Mutations in an antibody Fv against a Sulfolobus plasmid protein

Our target was the conserved conjugative plasmid protein from Sulfolobus acidocaldarius.

Target sequence: MELSEVEQRILKALLKKDKMTARELVDASHSSTSVLNPSLEHLIKLGLVNEEREHSFPRRRFVILTESGKEVAQLLVEIERIVEMKKASKSLSSS

Starting Fv, numbered sequentially along each chain: VH: EVQLVESGGGLVQPGGSLRLSCAASGFDFKFYQMNWVRQAPGKGLEWVGFIRSKIRGETTEYSTSVKGRFTISRDNSKNTLYLQMNSLRAEDTAVYYCARSLGIFGLDFWGQGTLVTVSS VL: DIQMTQSPSSLSASVGDRVTITCRASSSVKYLHWYQQKPGKAPKLLIYDASSLQSGVPSRFSGSGSGTDYTLTISSLQPEDFATYYCQQGTITPYTFGQGTKLEIK

A model of the two together, with the target as the first chain:
């Protein structure tokens, strides 16, 4: 199975904001904790994101894109852009 | 911290040419779409064009007002964006800004601009 | 090309007021952004993709809308909000800006 919609939204969010907590990602991906956690686990397994547990204050867990994650996220954004551009072009020509 | 610094502006006669540079630092330049936006004195903002990121093949798009006269390029090894302006006209007089984007997220960081004056 | 028309072109308001600026596209768009520009400075991104708040932007700024009609709202105007505001569509090249809305504080 390919990347889920939630996983794609996670990657898109991290492209815009480089470092995010799980709570921030629940909001940004329009998901729930029960959906987010397996999604993050899968993205980590694919090597597209990492978790960072800093020892400095506060001791928070952050999710970041890997280099491969950045490349995938950019391609996902470009796919979305092309689809939306085609939709907008149809509206323009039908006027 | 992110920095974009434009340079190369100045006074040029109509029909002349000028090359602008935008030096980037504090971010991974090759992953960003880079834009030129201009603003004539006392007027609004006008998008000039962009050059896509490395992974998207660094292809370019231009506004109709500059297409065929202006060329956008980038040197990712120098973290530098360029604007070559040929066949300059009085209406090209403006402050020229470089700005970065990630496609659909808007122009999230801008340089302070460089003034180009096209006058006899 | 998609033309973006802002309303009003200028307005005066008092500190504490709720201010609403509108942006109308000549045909349907998706990626609508708002920028603030103070005199002598570069523009600054406030809102991207209609309603998402850019990092570091005060929460009194909000955006809404879809299709052809978009709105920027400042819920309680502050002295530092005196500026010109631009909408921009990033859906179809050439990307286009609205003509701007100059906000003056009484």

Every structure here, and every gain or loss, was computed rather than measured.

Mutant 1. We began with light-chain Tyr31 to Lys. The tyrosine hydrogen-bonded to target Glu80 and lay against both it and Glu84. Predicted affinity decreased sharply, and no reliable binding pose emerged. Lysine might seem a natural partner for two glutamates, but its charge apparently could not replace the ring and its hydrogen bond.

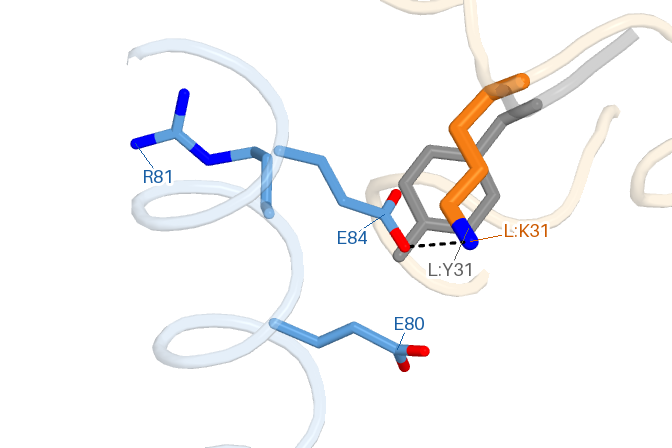
Light-chain Tyr31 to Lys beside target Glu80, Arg81 and Glu84, with the old side chain gray, the new one orange and target residues blue. Only one of the repeated predictions is pictured each time, with dashes for its possible hydrogen bonds; only those that persist from model to model count as bonds in the text.

Mutant 2. Heavy-chain Phe105, which rested against target Lys16 and Val77, became His. This mutant ranked far below the parent sequence and could not be placed with confidence. The smaller, more polar ring was probably a poor match for the valine and the hydrocarbon stem of the lysine.

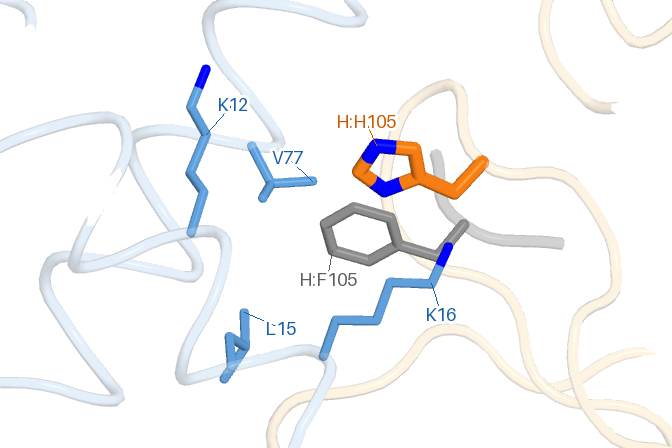
Heavy-chain Phe105 to His near target Lys12, Leu15, Lys16 and Val77.

Mutant 3. Heavy-chain Phe31 to Trp came with light-chain Tyr31 to Phe, Thr91 to Asn and Tyr95 to Trp. The heavy-chain phenylalanine covered target Glu67, Lys70, Glu71 and Gln74. In the light chain, Tyr31 bonded to target Glu80, while the other two made only glancing contacts. The set was predicted to be very harmful and gave no trustworthy pose. Losing the hydroxyl that bonded Glu80 may have contributed.

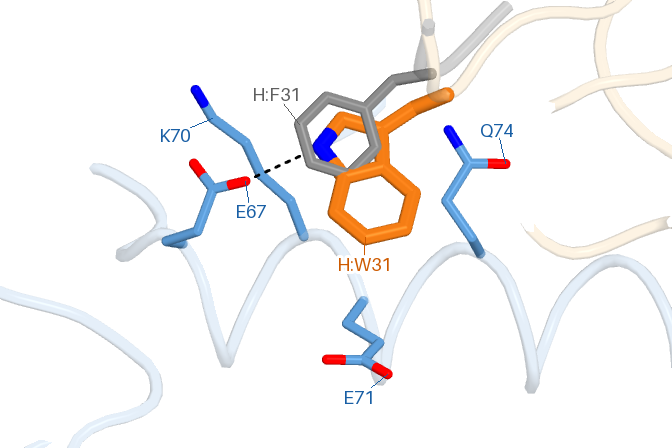
Heavy-chain Phe31 to Trp near target Glu67, Lys70, Glu71 and Gln74.

Mutant 4. Light-chain Thr91, in CDR-L3, became Ile. The threonine only grazed target Glu84, Met85 and Ala88. Predicted affinity increased, and this became the parent sequence. Isoleucine packed against all three, and light-chain Lys30 gained a salt bridge to target Glu84. A larger, nonpolar branch probably filled the space beside the methionine and alanine better.

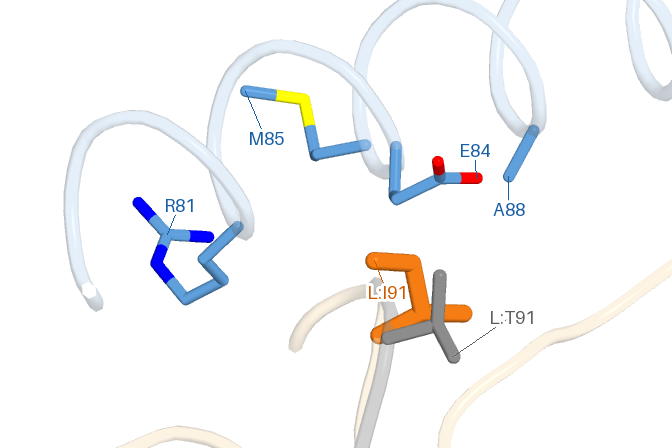
Light-chain Thr91 to Ile near target Arg81, Glu84, Met85 and Ala88.

Mutant 5. Heavy-chain Ser53 to Pro and Phe105 to Leu accompanied light-chain Ser27 to Asn and Ile92 to Asn. In that order, the old residues hydrogen-bonded to target Gln74, covered Lys16 and Val77, touched Leu92 and touched Ala88. The mutant ranked much lower, with no dependable pose. Proline lacks serine's hydroxyl and asparagine is less suited to nonpolar packing than isoleucine, but no single cause could be isolated.

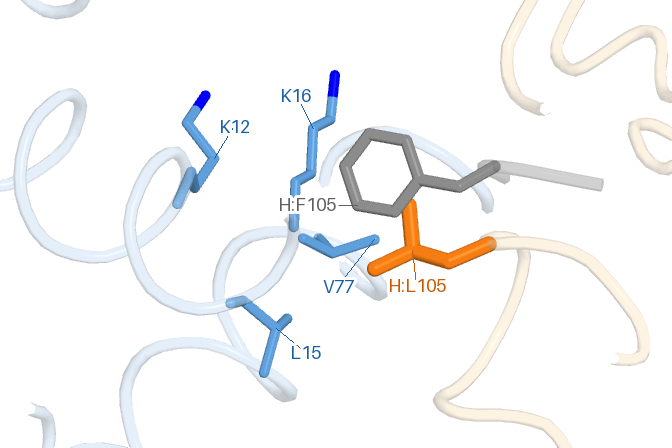
Heavy-chain Phe105 to Leu near target Lys12, Leu15, Lys16 and Val77.

Mutant 6. Heavy-chain Leu102, which met target Leu15 from CDR-H3, became Lys. Predicted affinity was far lower, and the binding geometry was uncertain. Putting a charge into a leucine-to-leucine contact probably spoiled a small hydrophobic patch.

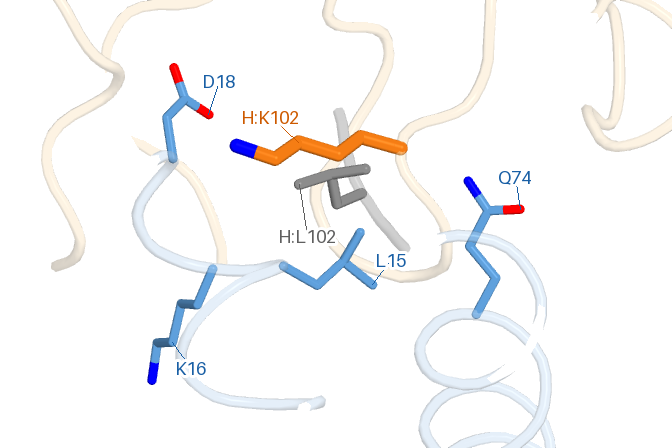
Heavy-chain Leu102 to Lys near target Leu15, Lys16, Asp18 and Gln74.

Mutant 7. Heavy-chain Asp28 to Tyr, Ile104 to Tyr and Phe105 to Glu joined light-chain Lys30 to Tyr. The aspartate and lysine formed salt bridges to target Lys70 and Glu84, respectively, while the isoleucine and phenylalanine shared target Val77. The mutant ranked lower. In a shifted pose, heavy-chain Tyr28 reached target Leu15, Asp18, Leu65 and Lys70. Heavy-chain Glu105 paired with target Lys12 and Lys16 but approached the like-charged Glu80. These new contacts apparently did not repay those lost at target Glu67, Glu71 and Val77.

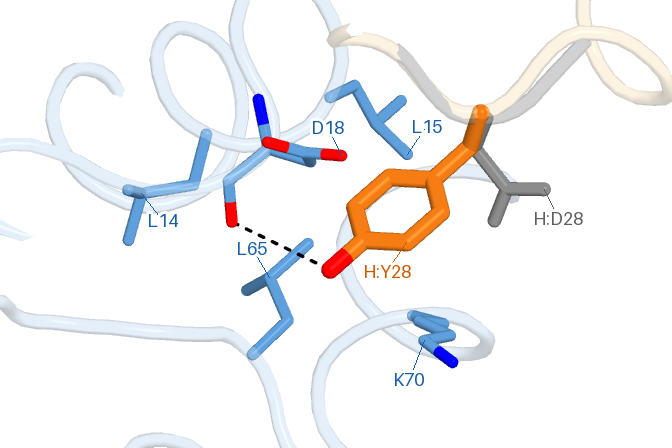
Heavy-chain Asp28 to Tyr near target Leu15, Asp18, Leu65 and Lys70, with the old binder laid onto the new pose.

Mutant 8. Heavy-chain Leu102 to Gly was combined with light-chain Ser27 to Gly, Ser28 to Leu and Ile91 to Pro. The leucine contacted target Leu15, the serines lay near target Ala88, Ser91 and Leu92, and the isoleucine covered target Glu84, Met85 and Ala88. Predicted affinity decreased greatly, leaving no convincing pose. Lost packing and altered loop flexibility were both plausible causes.

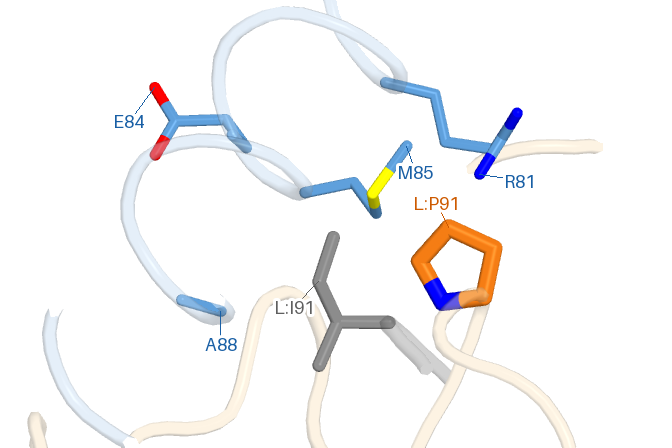
Light-chain Ile91 to Pro near target Glu84, Met85 and Ala88, with the mutant laid onto the earlier pose.

Mutant 9. Next came heavy-chain Phe31 to Val, Tyr32 to Phe and Leu102 to Tyr, with light-chain Lys30 to Thr. The original phenylalanine spanned target Glu67, Lys70 and Glu71. The tyrosine brushed target Leu15, the leucine packed against it, and the lysine paired with target Glu84. Together these were predicted to be strongly harmful. Without a reliable pose, the missing ring and salt bridge remained only suspects.

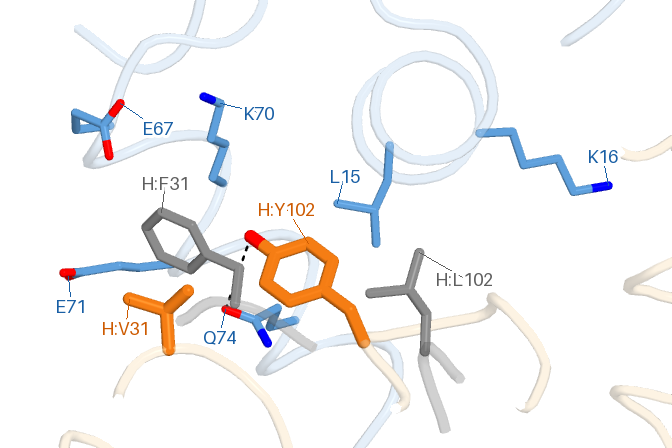
Heavy-chain Leu102 to Tyr and Phe31 to Val near target Leu15, Glu67, Lys70 and Glu71.

Mutant 10. Heavy-chain Phe31 to Glu, Ile55 to Arg and Phe105 to Trp came with light-chain Tyr48 to Ala. The first two positions lined the target helix from Glu67 to Leu75, and the other two contacted target Lys16. This mutant ranked far lower. The pose moved, and heavy-chain Arg55 paired with target Glu67, but heavy-chain Glu31 sat near that same negative charge. Repulsion there, and the lost salt bridges of heavy-chain Asp28 and Lys30, may have outweighed the tryptophan's contacts with target Lys12, Leu15 and Lys16.

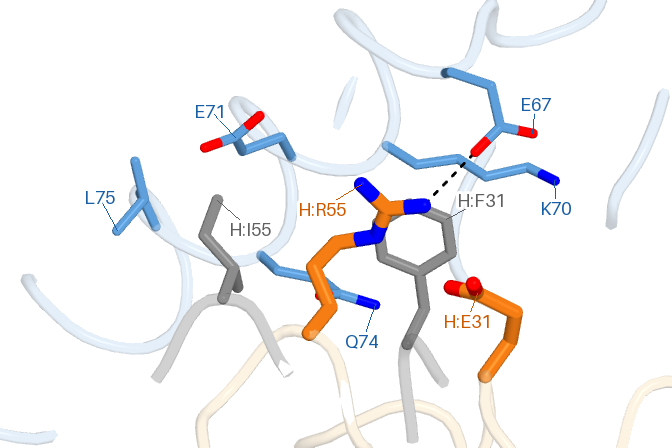
Heavy-chain Ile55 to Arg and Phe31 to Glu near target Glu67, Lys70, Glu71 and Leu75.

Mutant 11. Heavy-chain Gly103, a CDR-H3 residue with no consistent target contact, became Val. The mutation was predicted to be helpful and was carried forward. Valine settled against target Gln74, Val77 and Arg81, although heavy-chain Phe105 lost its contact with Val77. The compact hydrophobic side chain probably filled a gap and may also have steadied the loop.

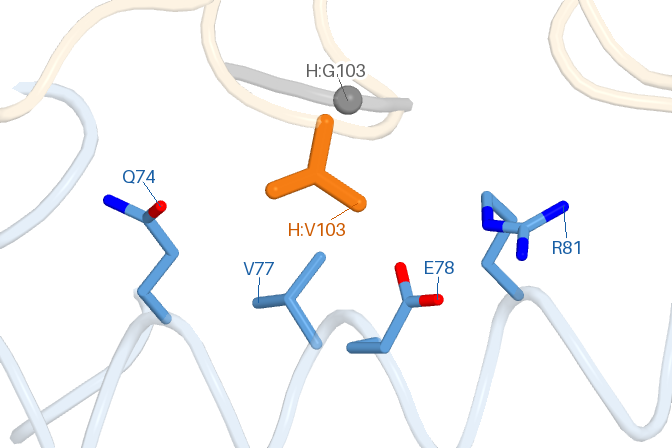
Heavy-chain Gly103 to Val near target Gln74, Val77, Glu78 and Arg81.

Mutant 12. Light-chain Tyr31 became Ser. In this parent sequence, the tyrosine hydrogen-bonded to target Glu80 and leaned on Arg81 and Glu84. Predicted affinity was much lower, and the pose was unresolved. Serine kept a hydroxyl, but presumably lacked the reach and packing surface of the ring.

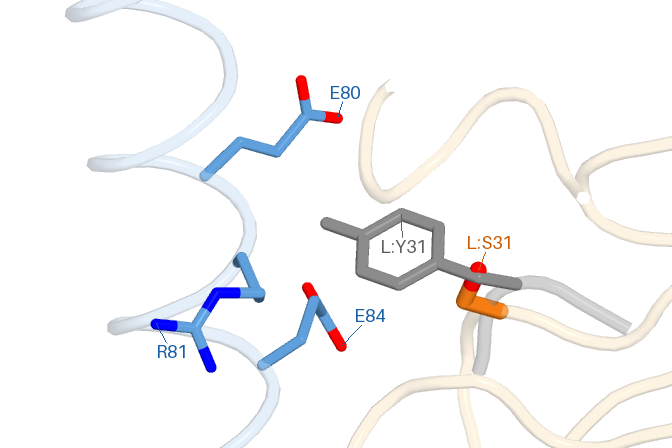
Light-chain Tyr31 to Ser near target Glu80, Arg81 and Glu84.

Mutant 13. Heavy-chain Lys54 to Arg accompanied light-chain Gln54 to Glu, Gly90 to Asp and Ile92 to Met. The glutamine hydrogen-bonded to target Lys16, the isoleucine touched target Ala88 and Ser89, and the others had no persistent contact. The mutant ranked higher and became the parent sequence. In the light chain, Glu54 formed a salt bridge with target Lys16, Met92 packed against target Met85, and Asp90 grazed target Arg81, though Lys30 lost its salt bridge. Heavy-chain Arg54 remained unengaged. Better charge pairing and nonpolar packing were likely contributors, but no mutation was tested alone.

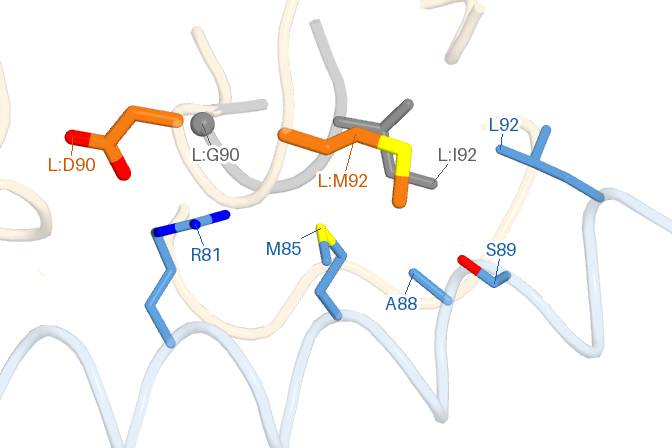
Light-chain Ile92 to Met and Gly90 to Asp near target Arg81, Met85, Ala88 and Ser89.

Mutant 14. Heavy-chain Phe31 to Met, Ser53 to Asn and Leu102 to Asp joined light-chain Tyr48 to Phe. The phenylalanine covered target Glu67, Lys70 and Glu71, and the others met target Gln74, Leu15 and Lys16, respectively. Predicted affinity decreased steeply. Light-chain Phe48 still packed against target Lys16, but the new heavy-chain residues at most brushed target Gln74. Their withdrawal, with lost salt bridges to target Glu67 and Lys70, probably explained the drop.

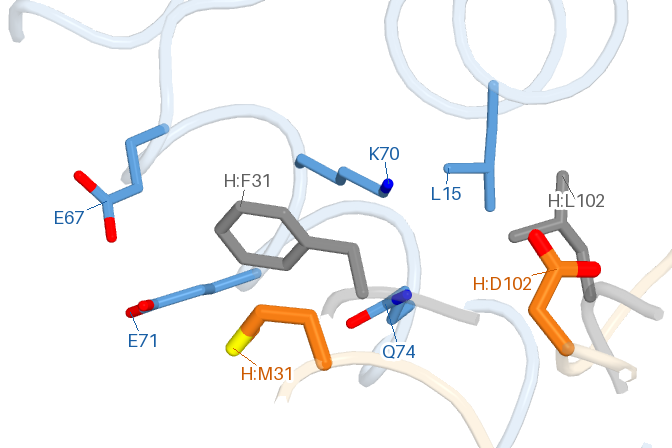
Heavy-chain Phe31 to Met and Leu102 to Asp near target Leu15, Glu67, Lys70 and Gln74.

Mutant 15. Heavy-chain Arg56 to His was combined with light-chain Ser28 to Val, Lys30 to Asn and Met92 to Tyr. The arginine formed a salt bridge with target Glu78, the serine skimmed target Ala88 and Ser91, and the lysine and methionine met target Glu84 and Met85. The mutant ranked much lower. All three new light-chain residues made contacts, but the histidine scarcely reached target Glu78, and light-chain Ile91 lost a backbone hydrogen bond to target Arg81. Those losses seemed to count for more.

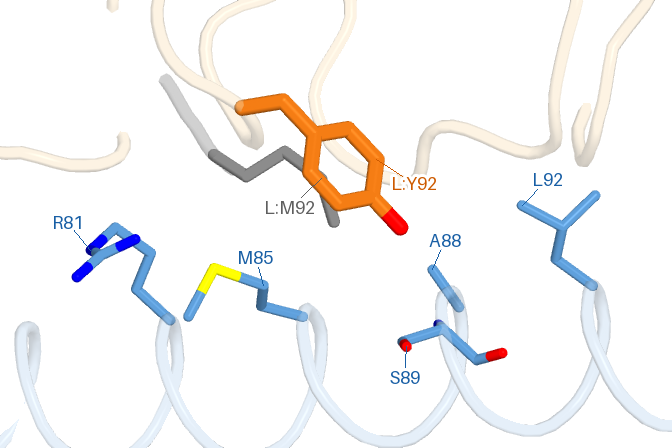
Light-chain Met92 to Tyr near target Arg81, Met85, Ala88 and Ser89.

Mutant 16. Heavy-chain Asp28 to Ser and Asp108 to Asn came with light-chain Tyr31 to Asn and Tyr48 to His. The aspartates paired with target Lys70 and Lys16. Light-chain Tyr31 contacted target Glu80, Arg81 and Glu84, and light-chain Tyr48 rested on target Lys16. The combination was predicted to be severely harmful, and no credible pose was found. Removing salt bridges and aromatic packing together was the likely cost.

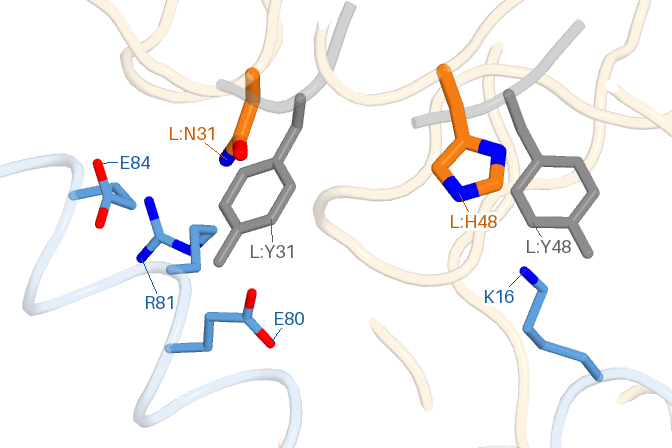
Light-chain Tyr31 to Asn and Tyr48 to His near target Lys16, Glu80, Arg81 and Glu84.

Mutant 17. Light-chain Tyr31, still hydrogen-bonded to target Glu80 and packed across Glu80, Arg81 and Glu84, became Val. Predicted affinity was far lower. Valine made no lasting contact with the target, suggesting that a short hydrophobic side chain could not span the distance.

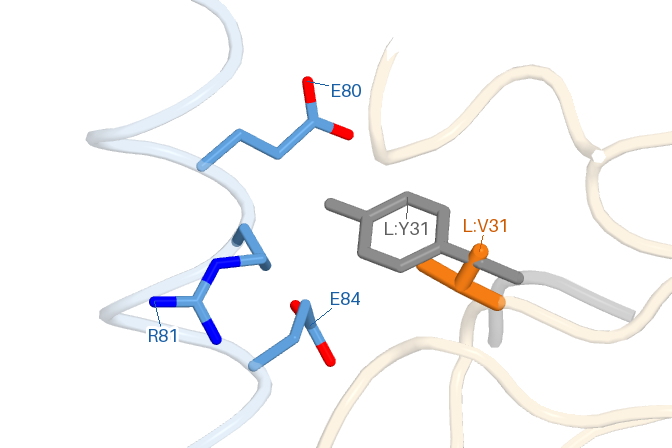
Light-chain Tyr31 to Val near target Glu80, Arg81 and Glu84.

Mutant 18. Light-chain Tyr31, with those same contacts, became Glu. This ranked far below the parent sequence. Glutamate formed a salt bridge with target Arg81 but did not hold Glu80 or Glu84, and heavy-chain Phe105 lost target Lys12 and Val77. As with lysine, a charge appeared to be no substitute for the ring and hydroxyl.

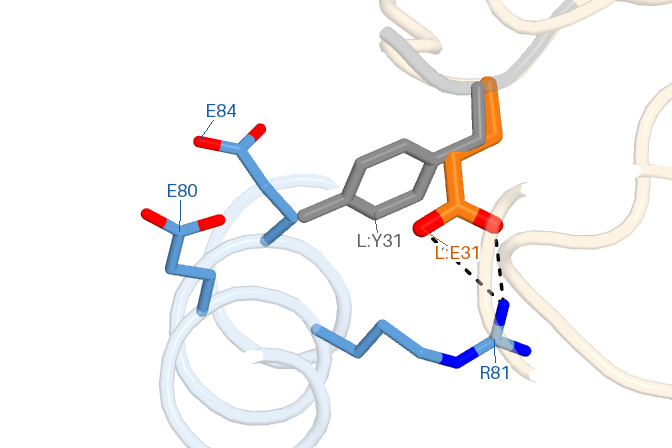
Light-chain Tyr31 to Glu near target Glu80, Arg81 and Glu84.

The best design overall was mutant 13. It carried heavy-chain Lys54 to Arg and Gly103 to Val, with light-chain Gln54 to Glu, Gly90 to Asp, Thr91 to Ile and Ile92 to Met. It ranked far higher than the starting Fv, and its interface was predicted with moderate confidence.

Final sequence: VH: EVQLVESGGGLVQPGGSLRLSCAASGFDFKFYQMNWVRQAPGKGLEWVGFIRSRIRGETTEYSTSVKGRFTISRDNSKNTLYLQMNSLRAEDTAVYYCARSLVIFGLDFWGQGTLVTVSS VL: DIQMTQSPSSLSASVGDRVTITCRASSSVKYLHWYQQKPGKAPKLLIYDASSLESGVPSRFSGSGSGTDYTLTISSLQPEDFATYYCQQDIMTPYTFGQGTKLEIK

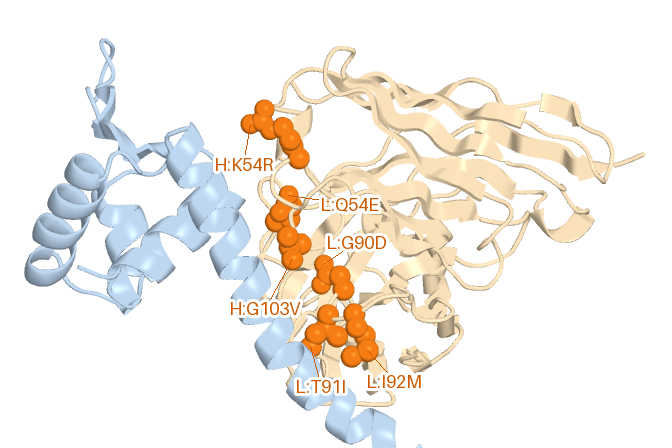
The final complex, with the target pale blue, the binder pale orange and side chains that differ from the start as orange spheres.

So what did this target want from a binder? The predictions favored hydrophobic packing along its helices, with complementary charges around it. The two gains traced to single mutations both added a branched, nonpolar side chain where contact had been sparse: heavy-chain Val103 against target Val77 and Arg81, and light-chain Ile91 against target Glu84 and Met85. Single mutations also favored keeping light-chain Tyr31 across target Glu80, Arg81 and Glu84, heavy-chain Leu102 on target Leu15, and heavy-chain Phe105 by target Lys16 and Val77.

Evidence from grouped mutations was less direct. In the heavy chain, it supported aromatic Phe31 over target Glu67, Lys70 and Glu71, small polar Ser53 at target Gln74, and positive Arg56 opposite target Glu78. It also supported light-chain Met92 on target Met85, and acidic partners for the target's lysines: heavy-chain Asp28 for Lys70, and heavy-chain Asp108 and light-chain Glu54 for Lys16.

The predictions disfavored short or charged replacements for light-chain Tyr31, polar or charged residues at heavy-chain positions 102 and 105, and new salt bridges bought at the expense of established packing.